The starting design is a helical minibinder of 68 residues, modelled against a SnoaL-like domain-containing protein from Flavobacteriaceae. All structures and outcomes here are computed, and none is confirmed by experiment.

Target sequence: MKSATDFVTAFNNFDWTTFRASFTDDATIFYPFWNQAGRMQGKSELKTIWLTIFPEFVDTKNTRKLKINPKDINIQLYPQTAIVTFHLGNGVERLSRRTLVMVKENENWKIAHLHASSVSENKK

Starting design: GESVPERVRREYSPEEVRAAERFLSDFFSKSELRRRARRAIRRAERNPAAYRARNNPYLKAGVALLRQ

The two are predicted to dock like this:
Amino acid sequence: MKSATDFVTAFNNFDWTTFRASFTDDATIFYPFWNQAGRMQGKSELKTIWLTIFPEFVDTKNTRKLKINPKDINIQLYPQTAIVTFHLGNGVERLSRRTLVMVKENENWKIAHLHASSVSENKK
Amino acid sequence: GESVPERVRREYSPEEVRAAERFLSDFFSKSELRRRARRAIRRAERNPAAYRARNNPYLKAGVALLRQ
């Protein structure tokens, strides 16, 4: 889906305006390092955490780009909703999973929920 | 010696530390994560309220990456 590709492109380029516009106003997120409250929600809380993790979004001198390249992309498409799942990998011993629940608002697809998780390498 | 203050080490559970390291590794090399962790620790030392930010992933990851 083009909307999921636009989200990744904005993220890799640290394009805050496009990145933020990819989410609904009431979007929620589960990050794996977030161990209180359960979910992040609300535009202010999401902005605070994103700028804490990636201050490049507001650094006018930044020239760095990320190289996020989703793999194994699957789209379950319904009339007003889509579930987009994919993996991230960095060539090490773990699998990172992402789930986007997208909704259609005024002909635009936006992310209503993001879940990020990781599977650790099994031993023995 | 230790490059991570004891107060920072005590702030986070091992599970939080591992989760932060795994998450950030999707975006940055270990060398870059160490740089970001050191910066976060220096800021926390200058302003103790900043190190109490309970969901700063670079402080969490620093516990794993900088203790040698």
């Amino acid at each position: 889906m083009k909307s999921a590709t636009d989200f990744v492109t904005a993220f890799n380029n640290f394009d805050w305006t496009t990145f933020r516009a990819s989410f609904t106003d009431d979007a929620t997120i589960f990050y794996p390092f977030w161990n209180q409250a359960g979910r992040m929600q609300g535009k202010s809380e999401l902005k605070t955490i994103w700028l804490t993790i990636f201050p490049e979004f507001v650094d006018t001198k930044n020239t760095r780009k990320l190289k996020i390249n989703p793999k194994d992309i699957n789209i379950q498409l319904y009339p007003q909703t889509a579930i987009v799942t994919f993996h991230l990998g960095n060539g090490v011993e773990r699998l990172s999973r992402r789930t986007l629940v997208m909704v259609k608002e005024n002909e635009n697809w936006k992310i209503a929920h993001l879940h990020a998780s990781s599977v650790s390498e099994n031993k023995k | 010696g230790e490059s991570v203050p004891e107060r920072v080490r005590r702030e986070y559970s091992p599970e939080e530390v591992r989760a932060a390291e795994r998450f950030l590794s999707d975006f940055f090399s270990k060398s870059e994560l160490r740089r970001r962790a050191r910066r976060a620790i220096r800021r926390a030392e200058r302003n103790p309220a900043a190190y109490r930010a309970r969901n700063n992933p670079y402080l969490k990851a620093g516990v794993a990456l900088l203790r040698q």

The binder's second helix lies across the target's strands and the loop from Y31 to Q36. From that helix, F23 meets target Y31, P32 and F33, F27 sits among target F11, F54, L66 and I68, and D26 pairs with target R94 and R98. The third helix offers salt bridges to target E56 and R64, while the start of the fourth rests against target F33 and I53. Each candidate is compared with the parent sequence, the best design up to that point.

## Candidate 1: A19M + Y58W

Binder A19 rests against target P32, and Y58 lies against target I53 and hydrogen-bonds to its backbone. Introducing A19M + Y58W lowers the predicted affinity. M19 still meets P32, and W58 keeps the hydrogen bond but loses the close fit with I53. Either larger side chain may suit its site poorly. The parent sequence stays.

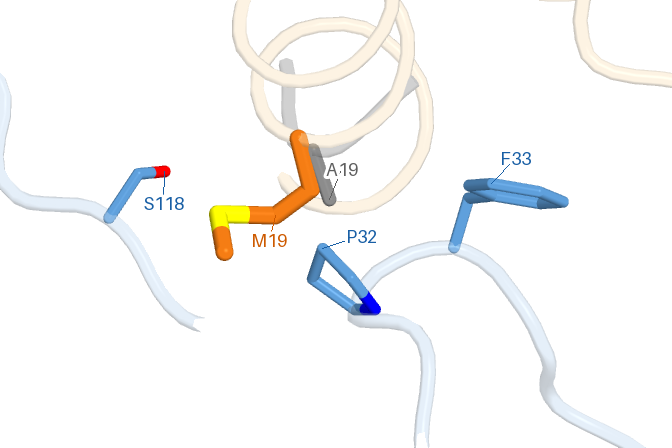
A19M near target P32, F33 and S118, with the old side chain gray, the new one orange and target residues blue. Throughout, dashed lines are the polar contacts of just the one model drawn; only those that persist from model to model count as bonds in the text.

## Candidate 2: F28M + Y58A

Binder F28 contacts target F54 and L66, while Y58 lies on target I53. The variant probably binds far worse, and no reliable complex emerges. Removing both aromatic rings plausibly strips away too much hydrophobic contact, though their shares cannot be separated.

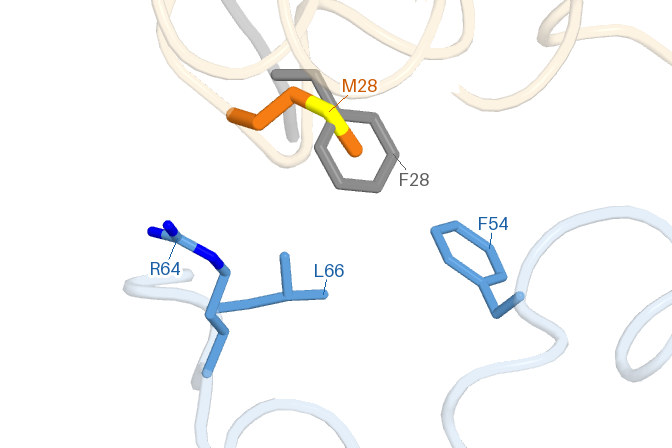
F28M beside target F54, R64 and L66.

## Candidate 3: K60L

Binder K60 donates a hydrogen bond to the backbone of target F33. The K60L variant is expected to bind about as strongly as the parent sequence, which is retained. Leucine only grazes F33, while binder A20 gains contact with F33 and R54 replaces N55 against target W34. The lysine's bond seems dispensable, or offset by these shifts.

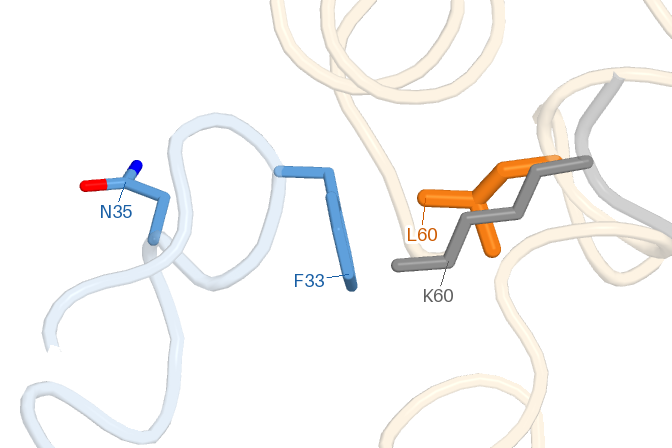
K60L beside target F33 and N35.

## Candidate 4: R22T

Binder R22, in the second helix, lies against target R94 and S120. With R22T, predicted engagement is comparable to that of the parent sequence, and the substitution is not kept. Threonine still touches R94, and binder F23 reaches target A116. A long, positive side chain appears unnecessary here.

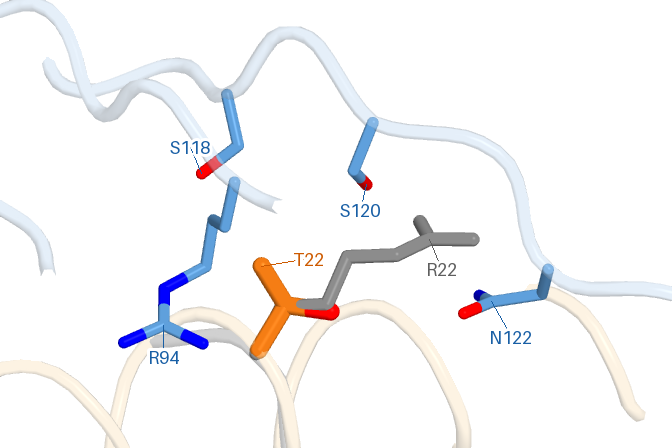
R22T with target R94, S118, S120 and N122.

## Candidate 5: E32Y + R36N

In the binder's third helix, E32 forms a salt bridge with target R64, and R36 forms one with target E56 while lying near the like-charged R64. E32Y + R36N is predicted to be highly detrimental, leaving the placement on the target uncertain. Neutral side chains cannot form either salt bridge, a likely cause.

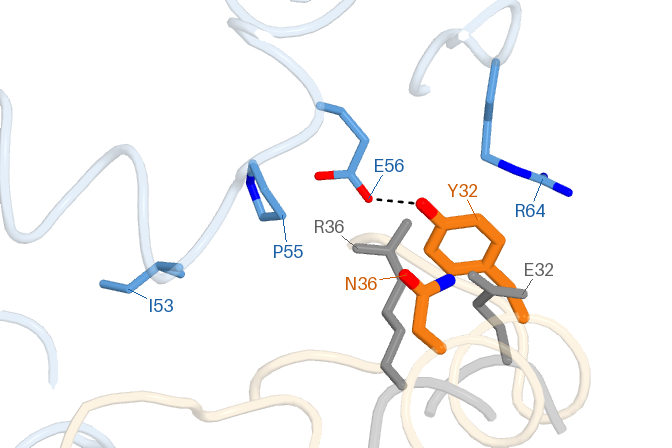
E32Y and R36N with target I53, P55, E56 and R64.

## Candidate 6: F23Y + R54H

Binder F23 nestles against target Y31, P32 and F33, while the loop residue R54 brushes target Q36. Introducing F23Y + R54H raises the predicted affinity, and this becomes the parent sequence. Y23 keeps the old contacts and adds target I53, R98 and A116, whereas H54 only skims target T48. A hydroxyl-bearing ring could suit a site lined by both nonpolar groups and an arginine, but neither substitution is tested alone.

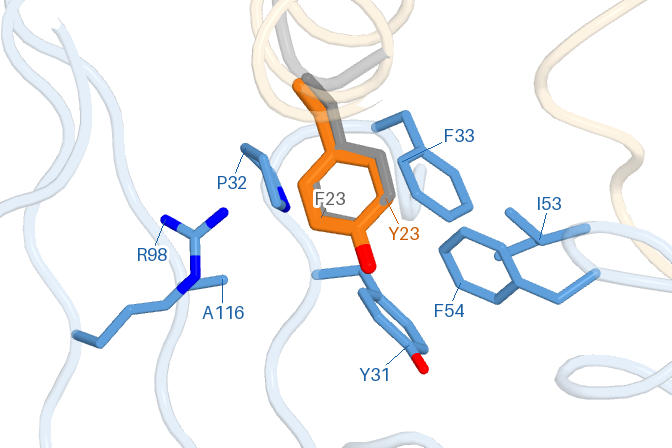
F23Y among target Y31, P32, F33, I53, F54, R98 and A116.

## Candidate 7: Y23L + R36K + P57M

Binder Y23 spans the site from target Y31 to A116, R36 pairs with target E56, and P57 touches target F33 and I53. The variant probably binds far worse. K36 preserves the salt bridge, but L23 no longer reaches I53, R98 or A116, and M57 trades I53 for target W34. Binder A19 also leaves target P32. Poorer shape matching seems likelier than a charge effect.

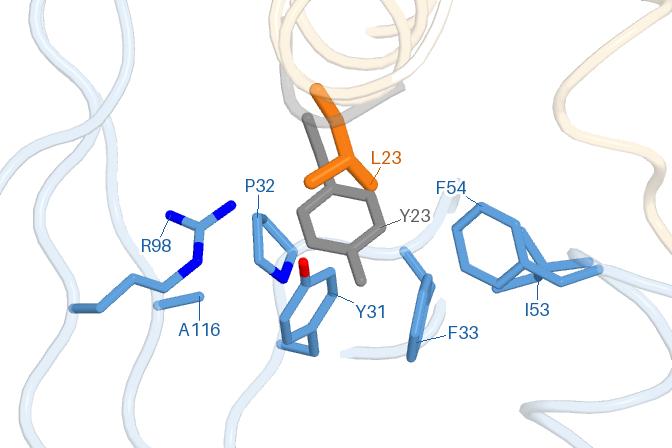
Y23L among target Y31, P32, F33, I53, F54, R98 and A116.

## Candidate 8: Y23R + P57V + Y58F

Binder Y23 and P57 both contact target F33 and I53, and Y58 hydrogen-bonds to the I53 backbone. The variant is expected to bind much less strongly than the parent sequence and has no dependable modelled position. Arginine would bring positive charge near target R98, and phenylalanine has no hydroxyl to donate a hydrogen bond. Any of the substitutions could contribute.

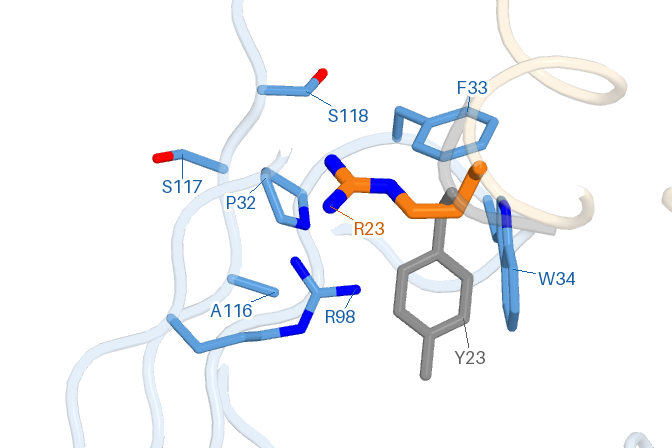
Y23R with target P32, F33, W34, R98, A116, S117 and S118.

## Candidate 9: Y12F + N55L

Binder Y12 makes no consistent contact with the target, while N55 touches target W34 and hydrogen-bonds to target N35. Y12F + N55L reduces predicted engagement. L55 meets target W34 and I49 but cannot make that side-chain hydrogen bond, and F12 stays clear of the target. Binder E16 also loses its close fit with N35, so lost polar interactions may outweigh the added hydrophobic contact.

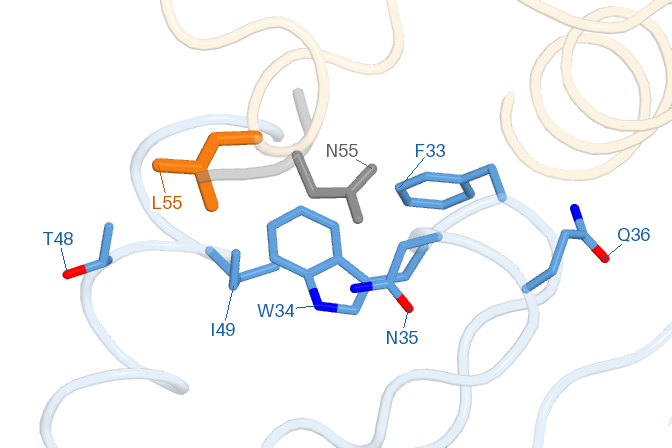
N55L with target F33, W34, N35, Q36, T48 and I49.

## Candidate 10: F27L + R36V

Binder F27 occupies the hydrophobic pocket formed by target F11, F54, L66 and I68, and R36 pairs with target E56. F27L + R36V is predicted to harm binding severely, and the complex cannot be modelled with confidence. Leucine may underfill the pocket, while valine gives up the salt bridge.

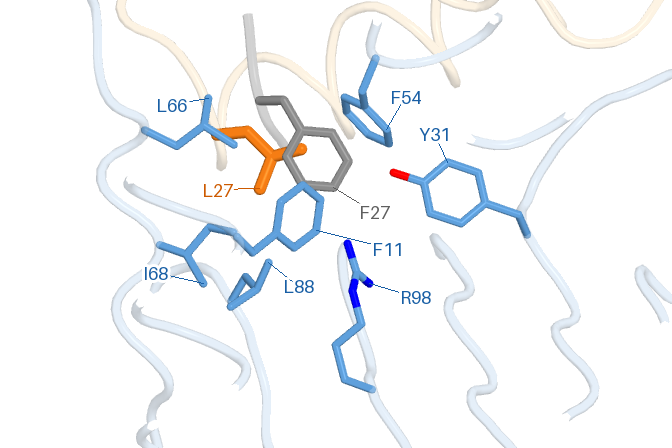
F27L among target F11, Y31, F54, L66, I68, L88 and R98.

## Candidate 11: Y23M

Binder Y23 touches target Y31, P32, F33, I53, R98 and A116. Introducing Y23M sharply lowers the predicted affinity. Methionine keeps only Y31, P32 and F33, and binder E16 and A19 lose their hold on target N35 and P32. This lone substitution suggests that hydrophobicity is not enough: a broad, rigid ring may help seat the whole helix.

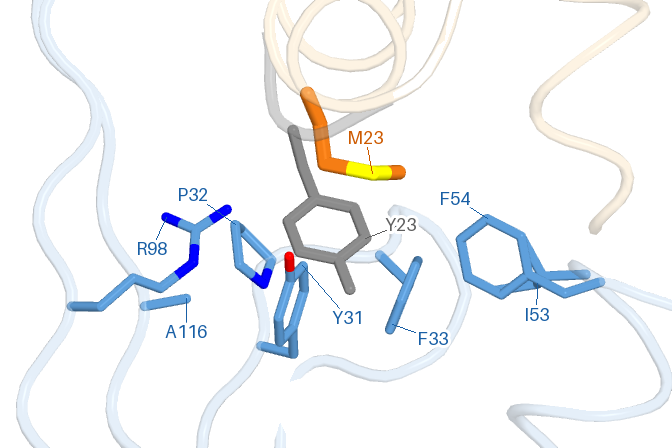
Y23M among target Y31, P32, F33, I53, F54, R98 and A116.

## Candidate 12: R36D + H54Q + K60L

Binder R36 pairs with target E56, H54 lightly touches target T48, and K60 bonds to the target F33 backbone. The variant probably binds far worse, with no trustworthy binding arrangement. Since K60L was tolerated earlier and H54 makes little contact, the main suspect is aspartate facing the negative E56.

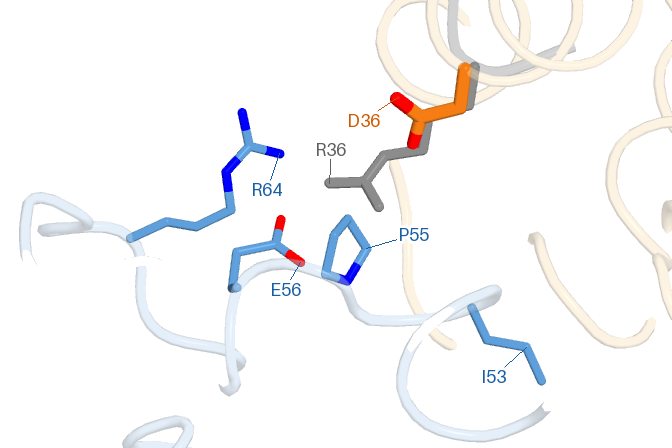
R36D, with the variant laid onto the parent's pose, near target I53, P55, E56 and R64.

## Candidate 13: E16Q

Binder E16 lies against target N35 and hydrogen-bonds to it. The E16Q variant is expected to bind more strongly than the parent sequence and replaces it. Q16 stays against N35 without the hydrogen bond, while binder Y12 now touches N35 and K60 bonds to it. Binder H54 takes over from N55 at target W34. Removing the charge may let these neighbours settle more favorably around the target loop.

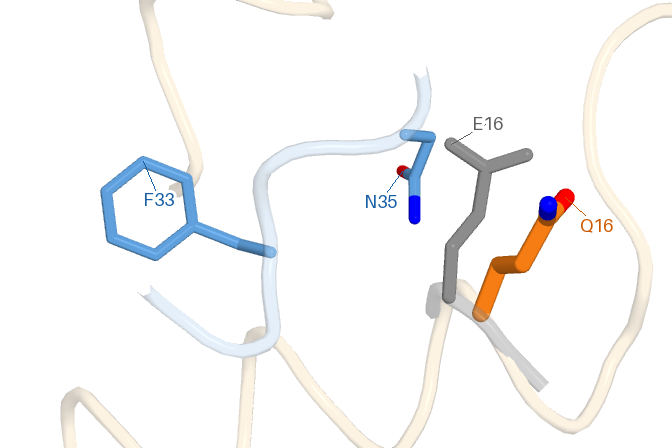
E16Q beside target F33 and N35.

## Candidate 14: Y12F

In the new parent sequence, binder Y12 rests against target N35. With Y12F, predicted engagement falls. Phenylalanine does not hold that contact, and binder R22, D26 and H54 lose touch with target S118, L88 and W34, respectively. The hydroxyl may help position the ring at this polar edge, although no hydrogen bond to the target is seen.

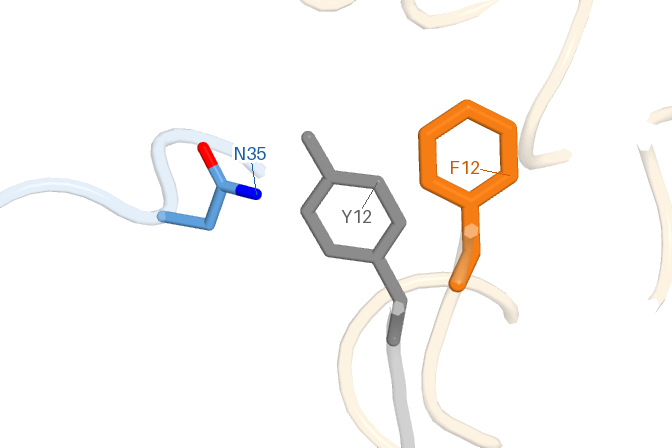
Y12F near target N35.

## Candidate 15: Y23N + Y58W

Binder Y23 contacts target Y31, P32, F33, R98 and A116, and Y58 lies along target I53. Y23N + Y58W is predicted to be very damaging, and no convincing complex forms. Asparagine is probably too small and polar to stand in for the ring, though W58 also featured in an earlier loss and may share the blame.

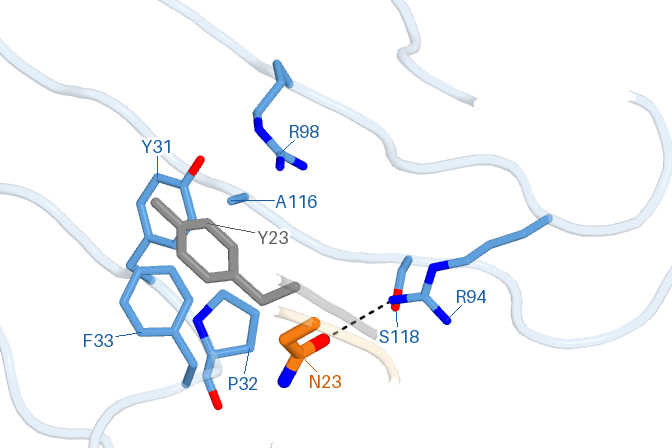
Y23N with target Y31, P32, F33, R94, R98, A116 and S118.

## Candidate 16: P5M + R52D + L66A

Binder P5 in the first helix, R52 in a loop and L66 in the fourth helix all lack lasting contact with the target. Introducing P5M + R52D + L66A raises the predicted affinity, and all three carry forward. The new residues also stay off the target, and binder F28 loses contact with target L66. The contacts do not explain the gain; an effect on the binder's fold or overall charge is possible.

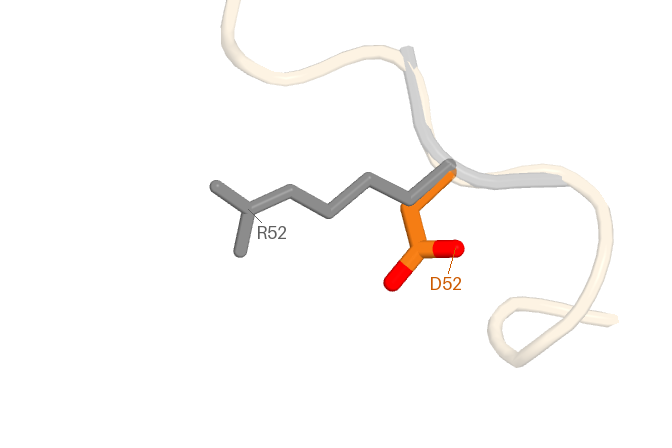
R52D, with no target residue close enough to be drawn.

## Candidate 17: S25W

Binder S25, in the second helix, only brushes target R94. The S25W variant probably binds far worse. Tryptophan lies against R94, but binder D26 loses its salt bridge to that arginine, and binder A19 and Y23 lose contact with target P32 and A116. The bulky ring seems to gain its contact by disturbing more valuable ones.

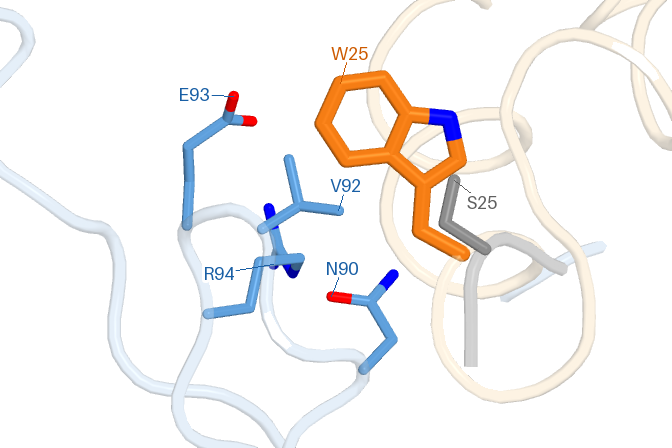
S25W with target N90, V92, E93 and R94.

## Candidate 18: R22Q

Binder R22 now touches target R94 and hydrogen-bonds to target S118. The R22Q variant is expected to bind about as strongly as the parent sequence, which stays. Q22 touches S118 without that bond, and binder F28 regains target L66. As with threonine, the position appears to tolerate a neutral polar residue.

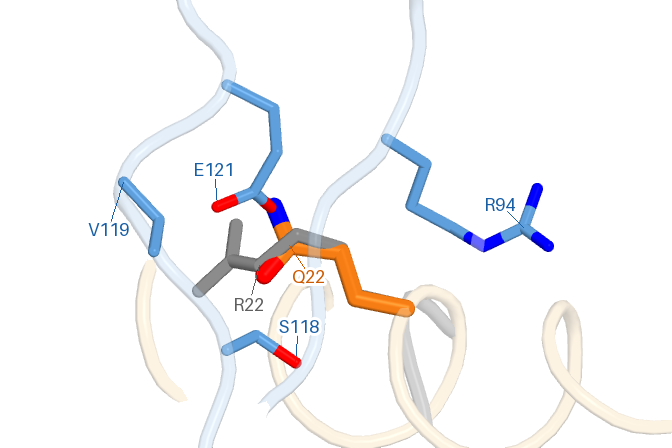
R22Q with target R94, S118, V119 and E121.

## Candidate 19: P57A

Binder P57 opens the fourth helix against target F33 and I53. P57A is predicted to be detrimental and is not kept. Alanine retains F33 but loses I53, while binder Q16 and K60 let go of target N35 and binder N56 leaves target T52. Proline's ring probably both fills this spot and steadies the neighbouring backbone.

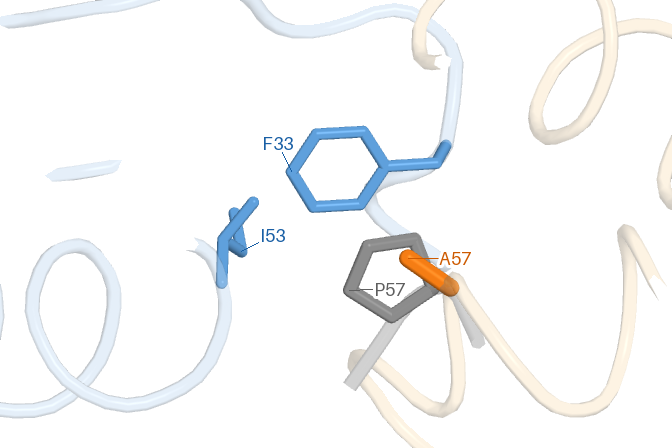
P57A beside target F33 and I53.

## What the target favors

The best design is candidate 16, which carries P5M + E16Q + F23Y + R52D + R54H + L66A and is predicted to bind far better than the start, with a confidently modelled interface.

Final design: GESVMERVRREYSPEQVRAAERYLSDFFSKSELRRRARRAIRRAERNPAAYDAHNNPYLKAGVALARQ

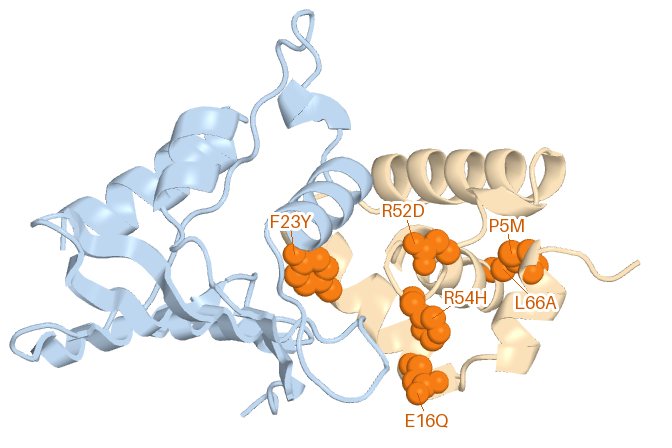
The final complex, with the target pale blue, the binder pale orange and side chains that differ from the start as orange spheres.

The predictions favor an aromatic core on the binder. Tyrosine at 23, against target Y31, P32, F33 and A116, has the clearest support, as every candidate that removes the ring fares far worse. F27 fills the pocket of target F11, F54, L66 and I68, with F28 against F54, while P57 and Y58 cover target I53. Proline at 57 is supported by a lone substitution; the evidence for F27, F28 and Y58 comes only from combined ones.

Around that core, the models favor complementary charges: binder D26 against target R94 and R98, E32 against target R64, and R36 against target E56. None is changed alone, so their individual worth is inferred. Near target N35, neutral glutamine at binder position 16 is preferred to glutamate, and tyrosine at 12 to phenylalanine. Binder positions 22 and 60 tolerate the replacements tried. The predictions argue against non-aromatic residues at 23, tryptophan at 25, alanine at 57 and giving up both salt bridges of the third helix.